Designing a helical minibinder for an acidic endonuclease surface

An acidic protein surface poses a chemical problem: its carboxylates are well solvated, and a binder that covers them must make up for the water it displaces. The site considered here, on a PD(D/E)XK endonuclease domain-containing protein from Bacteroidota, mixes many such groups with neutral polar and hydrophobic side chains.

Target sequence: MNNQFPNEHLYFGKAGHLFVMSEFLLRGWNVAIPEVDVGDDIFVVKDFNGELVRVQVKTSKAIYLKNGGYTAQFKLSLKQLRDSIKEVSYVLVVREIENWNQPIIIDQETLLGLYENQSSGSEYKDNLTLRLTFKNGKVTNKQIDLTEYQNNFEDFIIF

Starting minibinder, 83 residues: MSEMQRRTLRRFLITLDRILARVEEKFGGSNSPRKREIDREIAKLRELMDRKFSDGVTPSERLELNQEVKRAFRKIRRLILRR

Folding the sequences together gives this model.
Amino acid sequence: MNNQFPNEHLYFGKAGHLFVMSEFLLRGWNVAIPEVDVGDDIFVVKDFNGELVRVQVKTSKAIYLKNGGYTAQFKLSLKQLRDSIKEVSYVLVVREIENWNQPIIIDQETLLGLYENQSSGSEYKDNLTLRLTFKNGKVTNKQIDLTEYQNNFEDFIIF
Amino acid sequence: MSEMQRRTLRRFLITLDRILARVEEKFGGSNSPRKREIDREIAKLRELMDRKFSDGVTPSERLELNQEVKRAFRKIRRLILRR
């Protein structure tokens, strides 16, 4: 798709970033943007216990299929995914024609396990590429059913 | 046990401690049917956690158990919060 204006991809990413922050706020979680802006990282604070969770937001546009549904592709850093020191949770969100979809929420250990133990995604250089298919009420990558992770904010709403 | 697994165990133990405190606050001393159901689910959760973090579990089994633990936490949360 051609850019409608300069740096459109940066504005698109930020828009998804803000949408995800809004979704956490609606569920009673406070949000913050780190002073040093490293892209799509946000902090989510569990107001109940004050715990801070680092969240990486990835955005993609829907590519519609002729037989219904759509796909969207995401690129994730394998270095970050394998970082045992700085925990991160991933939120993958897709822009449909008029709205953002229900985000996919997966913690670091789970996503690494899906990649390493069930061959979710594809490696290219230092990145993991995830192509998700949204069809018939399911979310899949290859033959792996990821529907359980859609709209799964409950990992952040624990006592 | 790997560093990532140690992180996850620590998080699960903290969550379990909070659940136990909330159950005591809301149901302390009670022997209602709902309290008994919560106690049974907590026992299942503990068993799942023991299995997930044991040495003999394959990586694929560990991933499955991780999801079972999360589902157990969600079920217990819903039982506690049910009006």

All structures here are computer models, and the effects on binding are predicted from those models rather than measured. Each variant is compared with its parent, the best design up to that point. Substitutions are always in the binder, and target residues are labelled as such.

1. R18G with R77V leaves predicted binding about the same. In helix 1, R18 rests against target N49 and F159, whereas glycine makes no steady contact. In helix 3, V77 trades the arginine's contacts with target I157 and F159 for target I158. Neither arginine appears essential, and the parent stays.

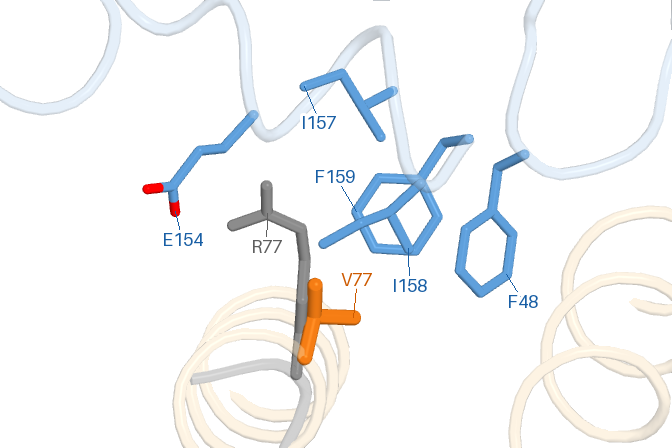
R77V near target F48, E154 and I157 to F159, with the old side chain gray, the new one orange and target residues blue. Each close-up shows one of several predicted models, with close polar atoms joined by dashes; a bond that most other predictions lack is treated as absent in the text.

2. I19R with K52R is predicted to weaken binding greatly. In the parent, I19 lies against target F159, and K52 in helix 2 forms a salt bridge with target E109. The variant cannot be placed reliably, so its contacts are unknown. Putting a charge into a hydrophobic contact is a plausible cause, but either substitution could be responsible.

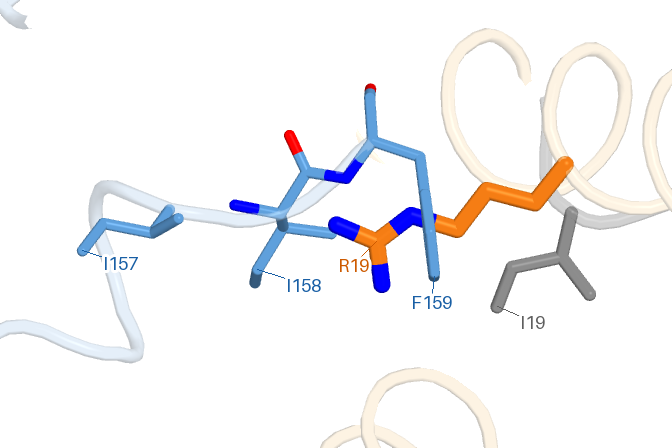
I19R, overlaid on the parent's pose, beside target I157, I158 and F159.

3. T8I gives a poorer predicted binder. The helix 1 threonine hydrogen-bonds to target E109; isoleucine still touches that residue but has no hydroxyl to offer. Binder Q5 picks up a bond to target E109, while R7 loses one to target Q108. The carboxylate probably prefers a polar neighbour at position 8.

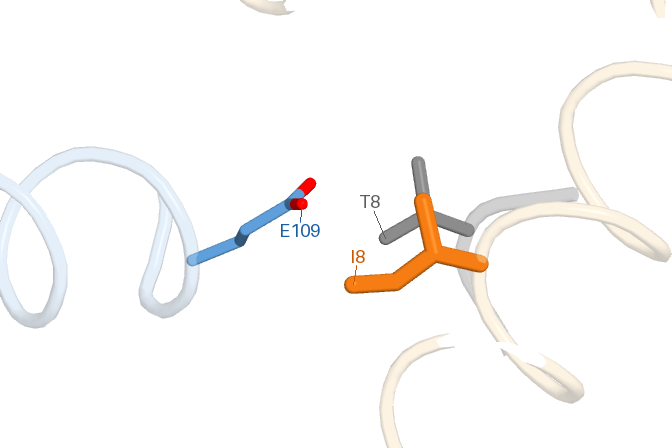
T8I beside target E109.

4. R77V alone makes little difference in silico and is not kept. Packing again moves from target I157 and F159 to I158, which binder T15 and F73 also engage in new ways. These contacts may offset what the arginine supplies.

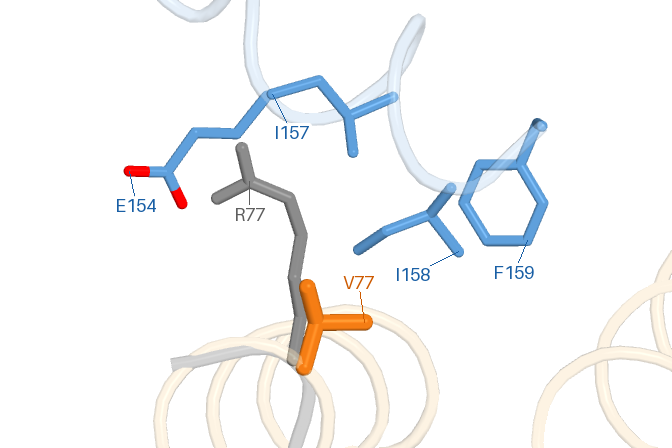
R77V with target E154, I157, I158 and F159.

5. Q67I with R78K is predicted to strengthen binding, and this variant becomes the parent. In helix 3, Q67 hydrogen-bonds to target Y149, whereas I67 only grazes target T110, E148 and Y149. K78 gives up the arginine's salt bridge to target E154. Binder Q5 gains a bond to target E109, but the mostly reduced contacts do not explain the gain, and neither substitution can be credited alone.

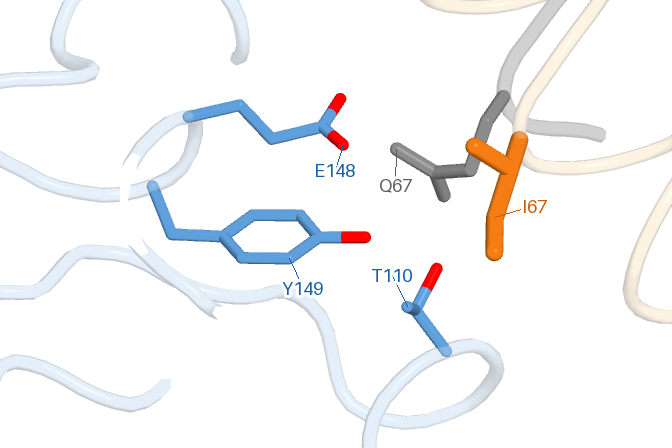
Q67I among target T110, E148 and Y149.

6. T15N outperforms its parent in silico and is carried forward. In this parent, T15 in helix 1 has no steady target contact, while asparagine reaches target I158. Binder I19 also meets target I158, and I80 meets target F159. The benefit may come from a closer fit around the target's hydrophobic tail.

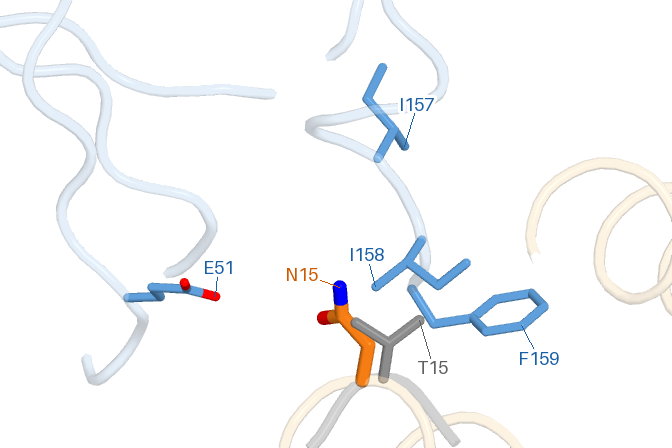
T15N near target E51, I157, I158 and F159.

7. N66H brings a predicted gain and joins the parent. The helix 3 asparagine hydrogen-bonds only to target T110. Histidine keeps that bond, adds one to target D107, and lies against target E109 and T110. Its compact polar ring seems to suit this spot by bonding and packing at once. Elsewhere, R7 regains a salt bridge with target E87, while N15 and I19 lose contact with target I158.

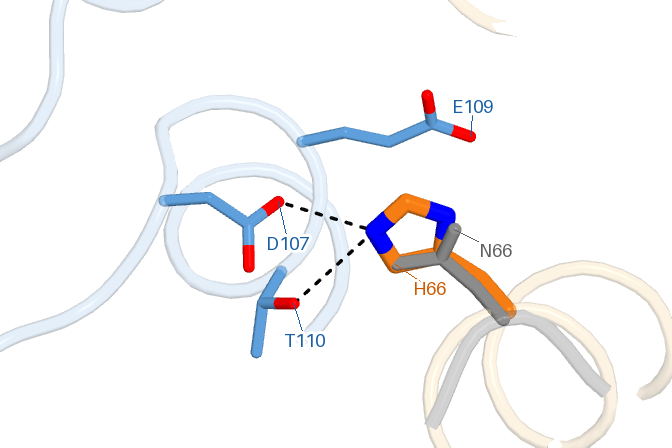
N66H against target D107, E109 and T110.

8. With E68A, predicted binding is essentially unchanged, and the parent stands. Neither side chain at this helix 3 position makes steady contact with the target. Removing a negative charge might seem useful against an acidic partner, but away from the interface it brings no evident benefit.

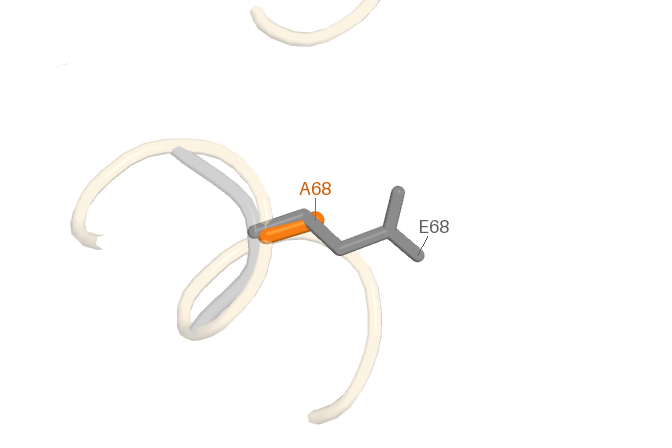
E68A, with no target residue close enough to draw.

9. R11K performs about as well as the parent in silico and is not adopted. From helix 1, arginine bridges to both target E51 and E87, while lysine reaches only E87. Binder R7 also loses its bridge to target E87, which suggests that this charged network has some redundancy.

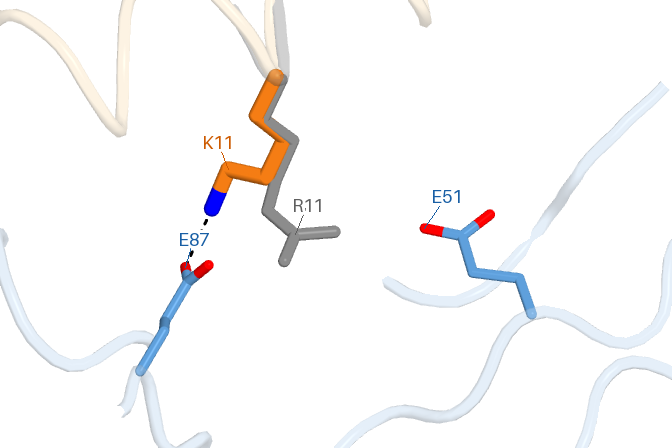
R11K with target E51 and E87.

10. T8S with S60A produces no clear predicted change, so the parent remains. Serine preserves the hydrogen bond to target E109, and position 60 in helix 3 merely brushes target N117 with either side chain. Set beside T8I, this suggests that the hydroxyl at position 8 matters more than the methyl group.

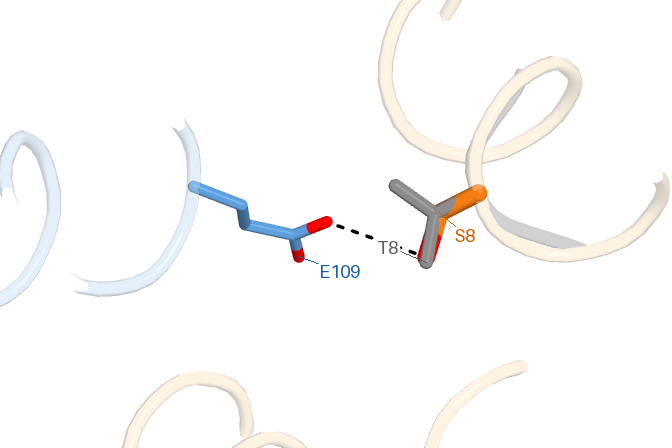
T8S beside target E109.

11. E3F is neutral for predicted binding and is set aside. Near the start of helix 1, glutamate hardly reaches target S84 and I85, whereas phenylalanine settles against both. Other contacts disappear, including R18 with target F159 and R77 with the backbone of target I157, perhaps cancelling the added packing.

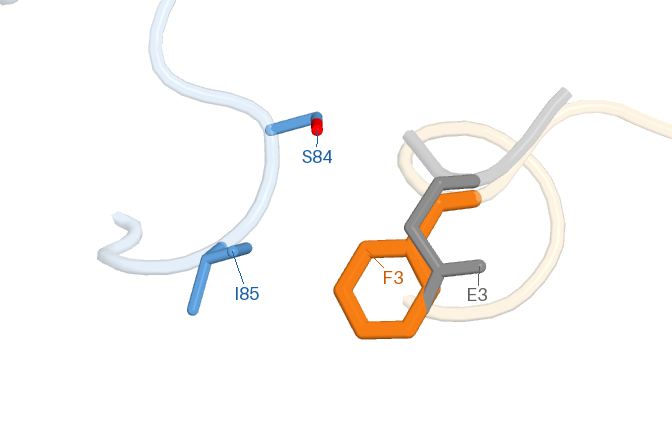
E3F next to target S84 and I85.

12. R18Y with H66Y makes a far poorer predicted binder. Y18 lies against target F48, N49 and F159 but lacks the arginine's salt bridge to target E51. Y66 still bonds to target D107, yet loses the histidine's bond and packing with target T110. Since glycine is tolerated at 18 in an earlier parent, the larger ring at 66 is the likelier cause, though this pair does not isolate it.

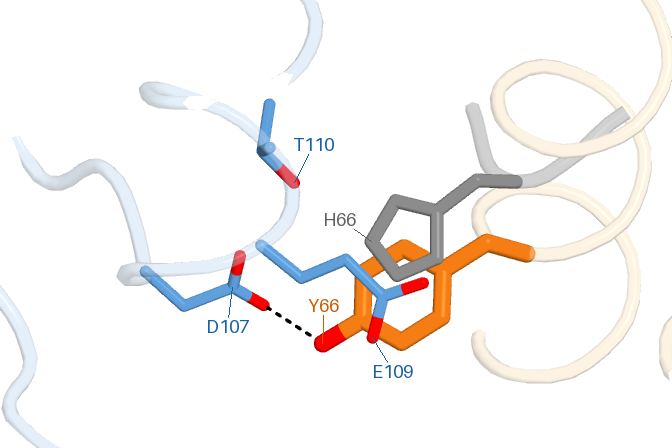
H66Y against target D107, E109 and T110.

13. R18K leaves predicted binding level with the parent, which is retained. Lysine keeps contact with target I158 but loses the salt bridge to target E51 and the packing with target F159. As with R18G, the arginine's contacts appear dispensable.

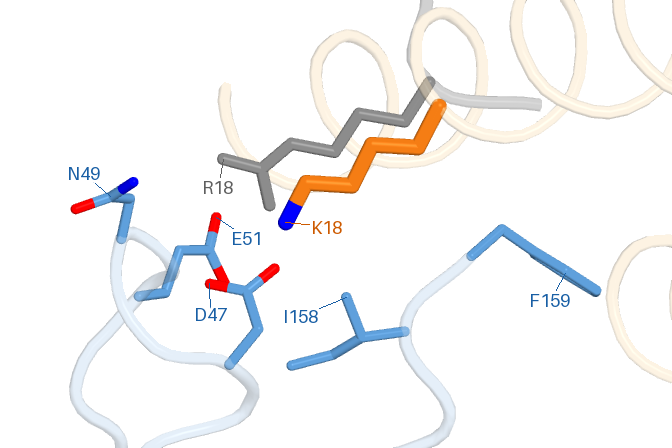
R18K among target D47, N49, E51, I158 and F159.

14. R77H yields neither a predicted gain nor a loss and is not kept. Arginine hydrogen-bonds to the backbone of target E154 and I157 and rests on target I157 and F159. Histidine retains only the I157 packing. Together with R77V, this points to a permissive position despite its visible contacts.

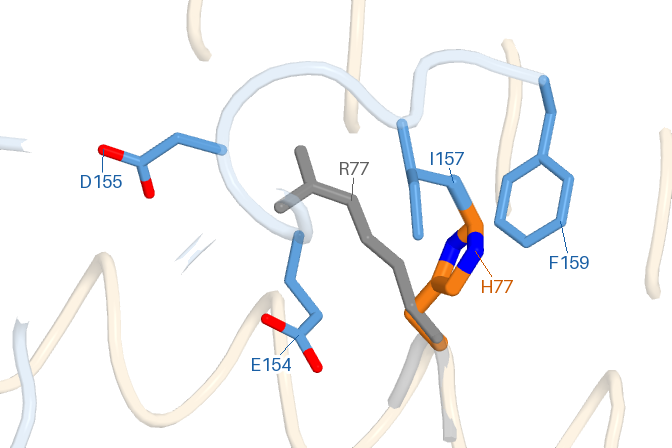
R77H near target E154, D155, I157 and F159.

15. With R7E, predicted binding is much weaker. The helix 1 arginine donates hydrogen bonds to the backbone of target D83 and S84 and to target Q108, and it pairs with target E87. The variant has no dependable modelled pose. Glutamate cannot donate those bonds and would face a like charge, which probably explains the loss.

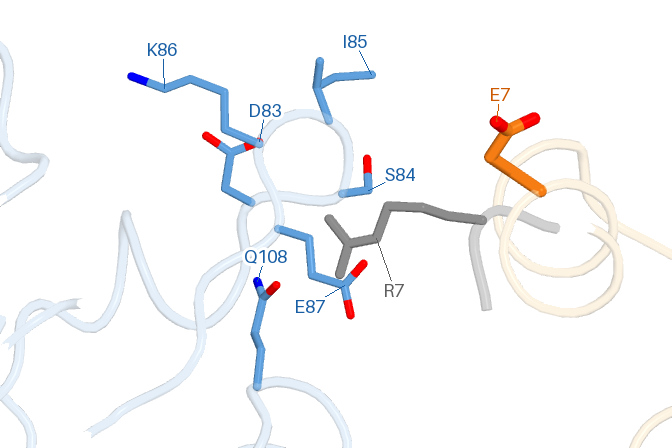
R7E, overlaid on the parent's pose, with target D83 to E87 and Q108.

16. I67F underperforms by a wide margin in silico. Isoleucine touches target T110 in this parent, and phenylalanine adds target Y149. Its helix 3 neighbours, however, lose packing: L63 with target Q118, H66 with target T110, and K70 with target D107. The bulky ring may disturb how the whole helix sits.

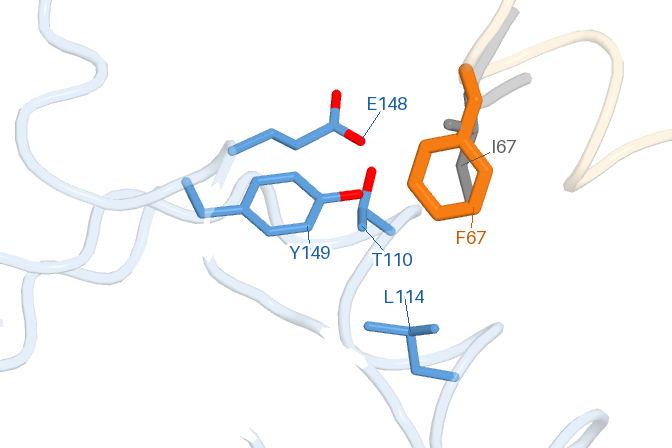
I67F among target T110, L114, E148 and Y149.

17. K52F with P59V causes a large predicted loss. F52 makes no steady contact in place of the lysine's salt bridge to target E109, and binder Q5 also loses its bond there. In helix 3, V59 gives up the proline's faint contact with target N117, which S60 now bonds. Losing the partners of target E109 is a plausible cause, but replacing proline could also alter the backbone.

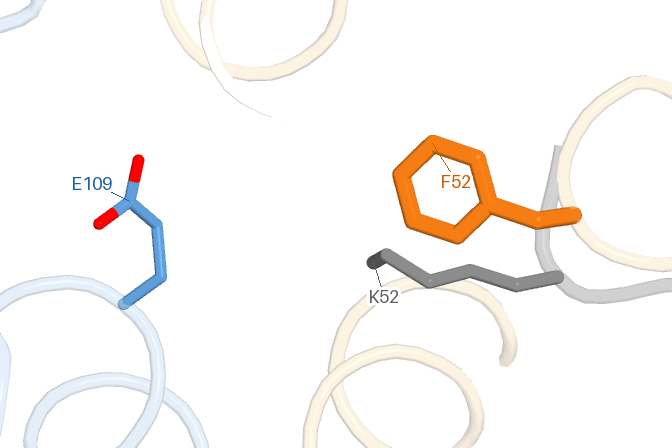
K52F beside target E109.

The best design overall is variant 7, which carries T15N, N66H, Q67I and R78K. It is a far better predicted binder than the starting design, and its interface is modelled with confidence.

Final sequence: MSEMQRRTLRRFLINLDRILARVEEKFGGSNSPRKREIDREIAKLRELMDRKFSDGVTPSERLELHIEVKRAFRKIRKLILRR

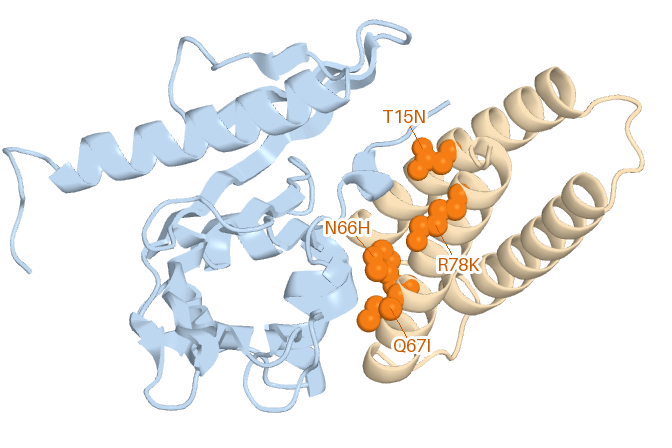
The final complex, with the target pale blue, the binder pale orange and side chains that differ from the start as orange spheres.

The predictions favor a binder that presents positive charges and hydrogen-bond donors to this target, mainly from helices 1 and 3. On helix 1, they support arginine at 7, facing the target's D83 to E87 loop, and a small hydroxyl side chain at 8, facing target E109. Asparagine is preferred to threonine at 15, although it has no steady contact in the final model. On helix 3, they favor histidine at 66, spanning target D107 and T110, and isoleucine over phenylalanine at 67.

Around these positions, binder K52, K70, R71 and R74 form modelled salt bridges, M4 and L63 supply packing, and I19, I80 and L81 gather around target F159. None of these is tested alone. Positions 3, 11, 18, 60, 68 and 77 each accept at least one substitution with little predicted effect.

The predictions argue against an acid at 7, a nonpolar replacement for the hydroxyl at 8, and a large aromatic ring at 67. Less certainly, because the evidence comes from paired substitutions, they also disfavor arginine at 19, tyrosine at 66, and replacing K52 or P59.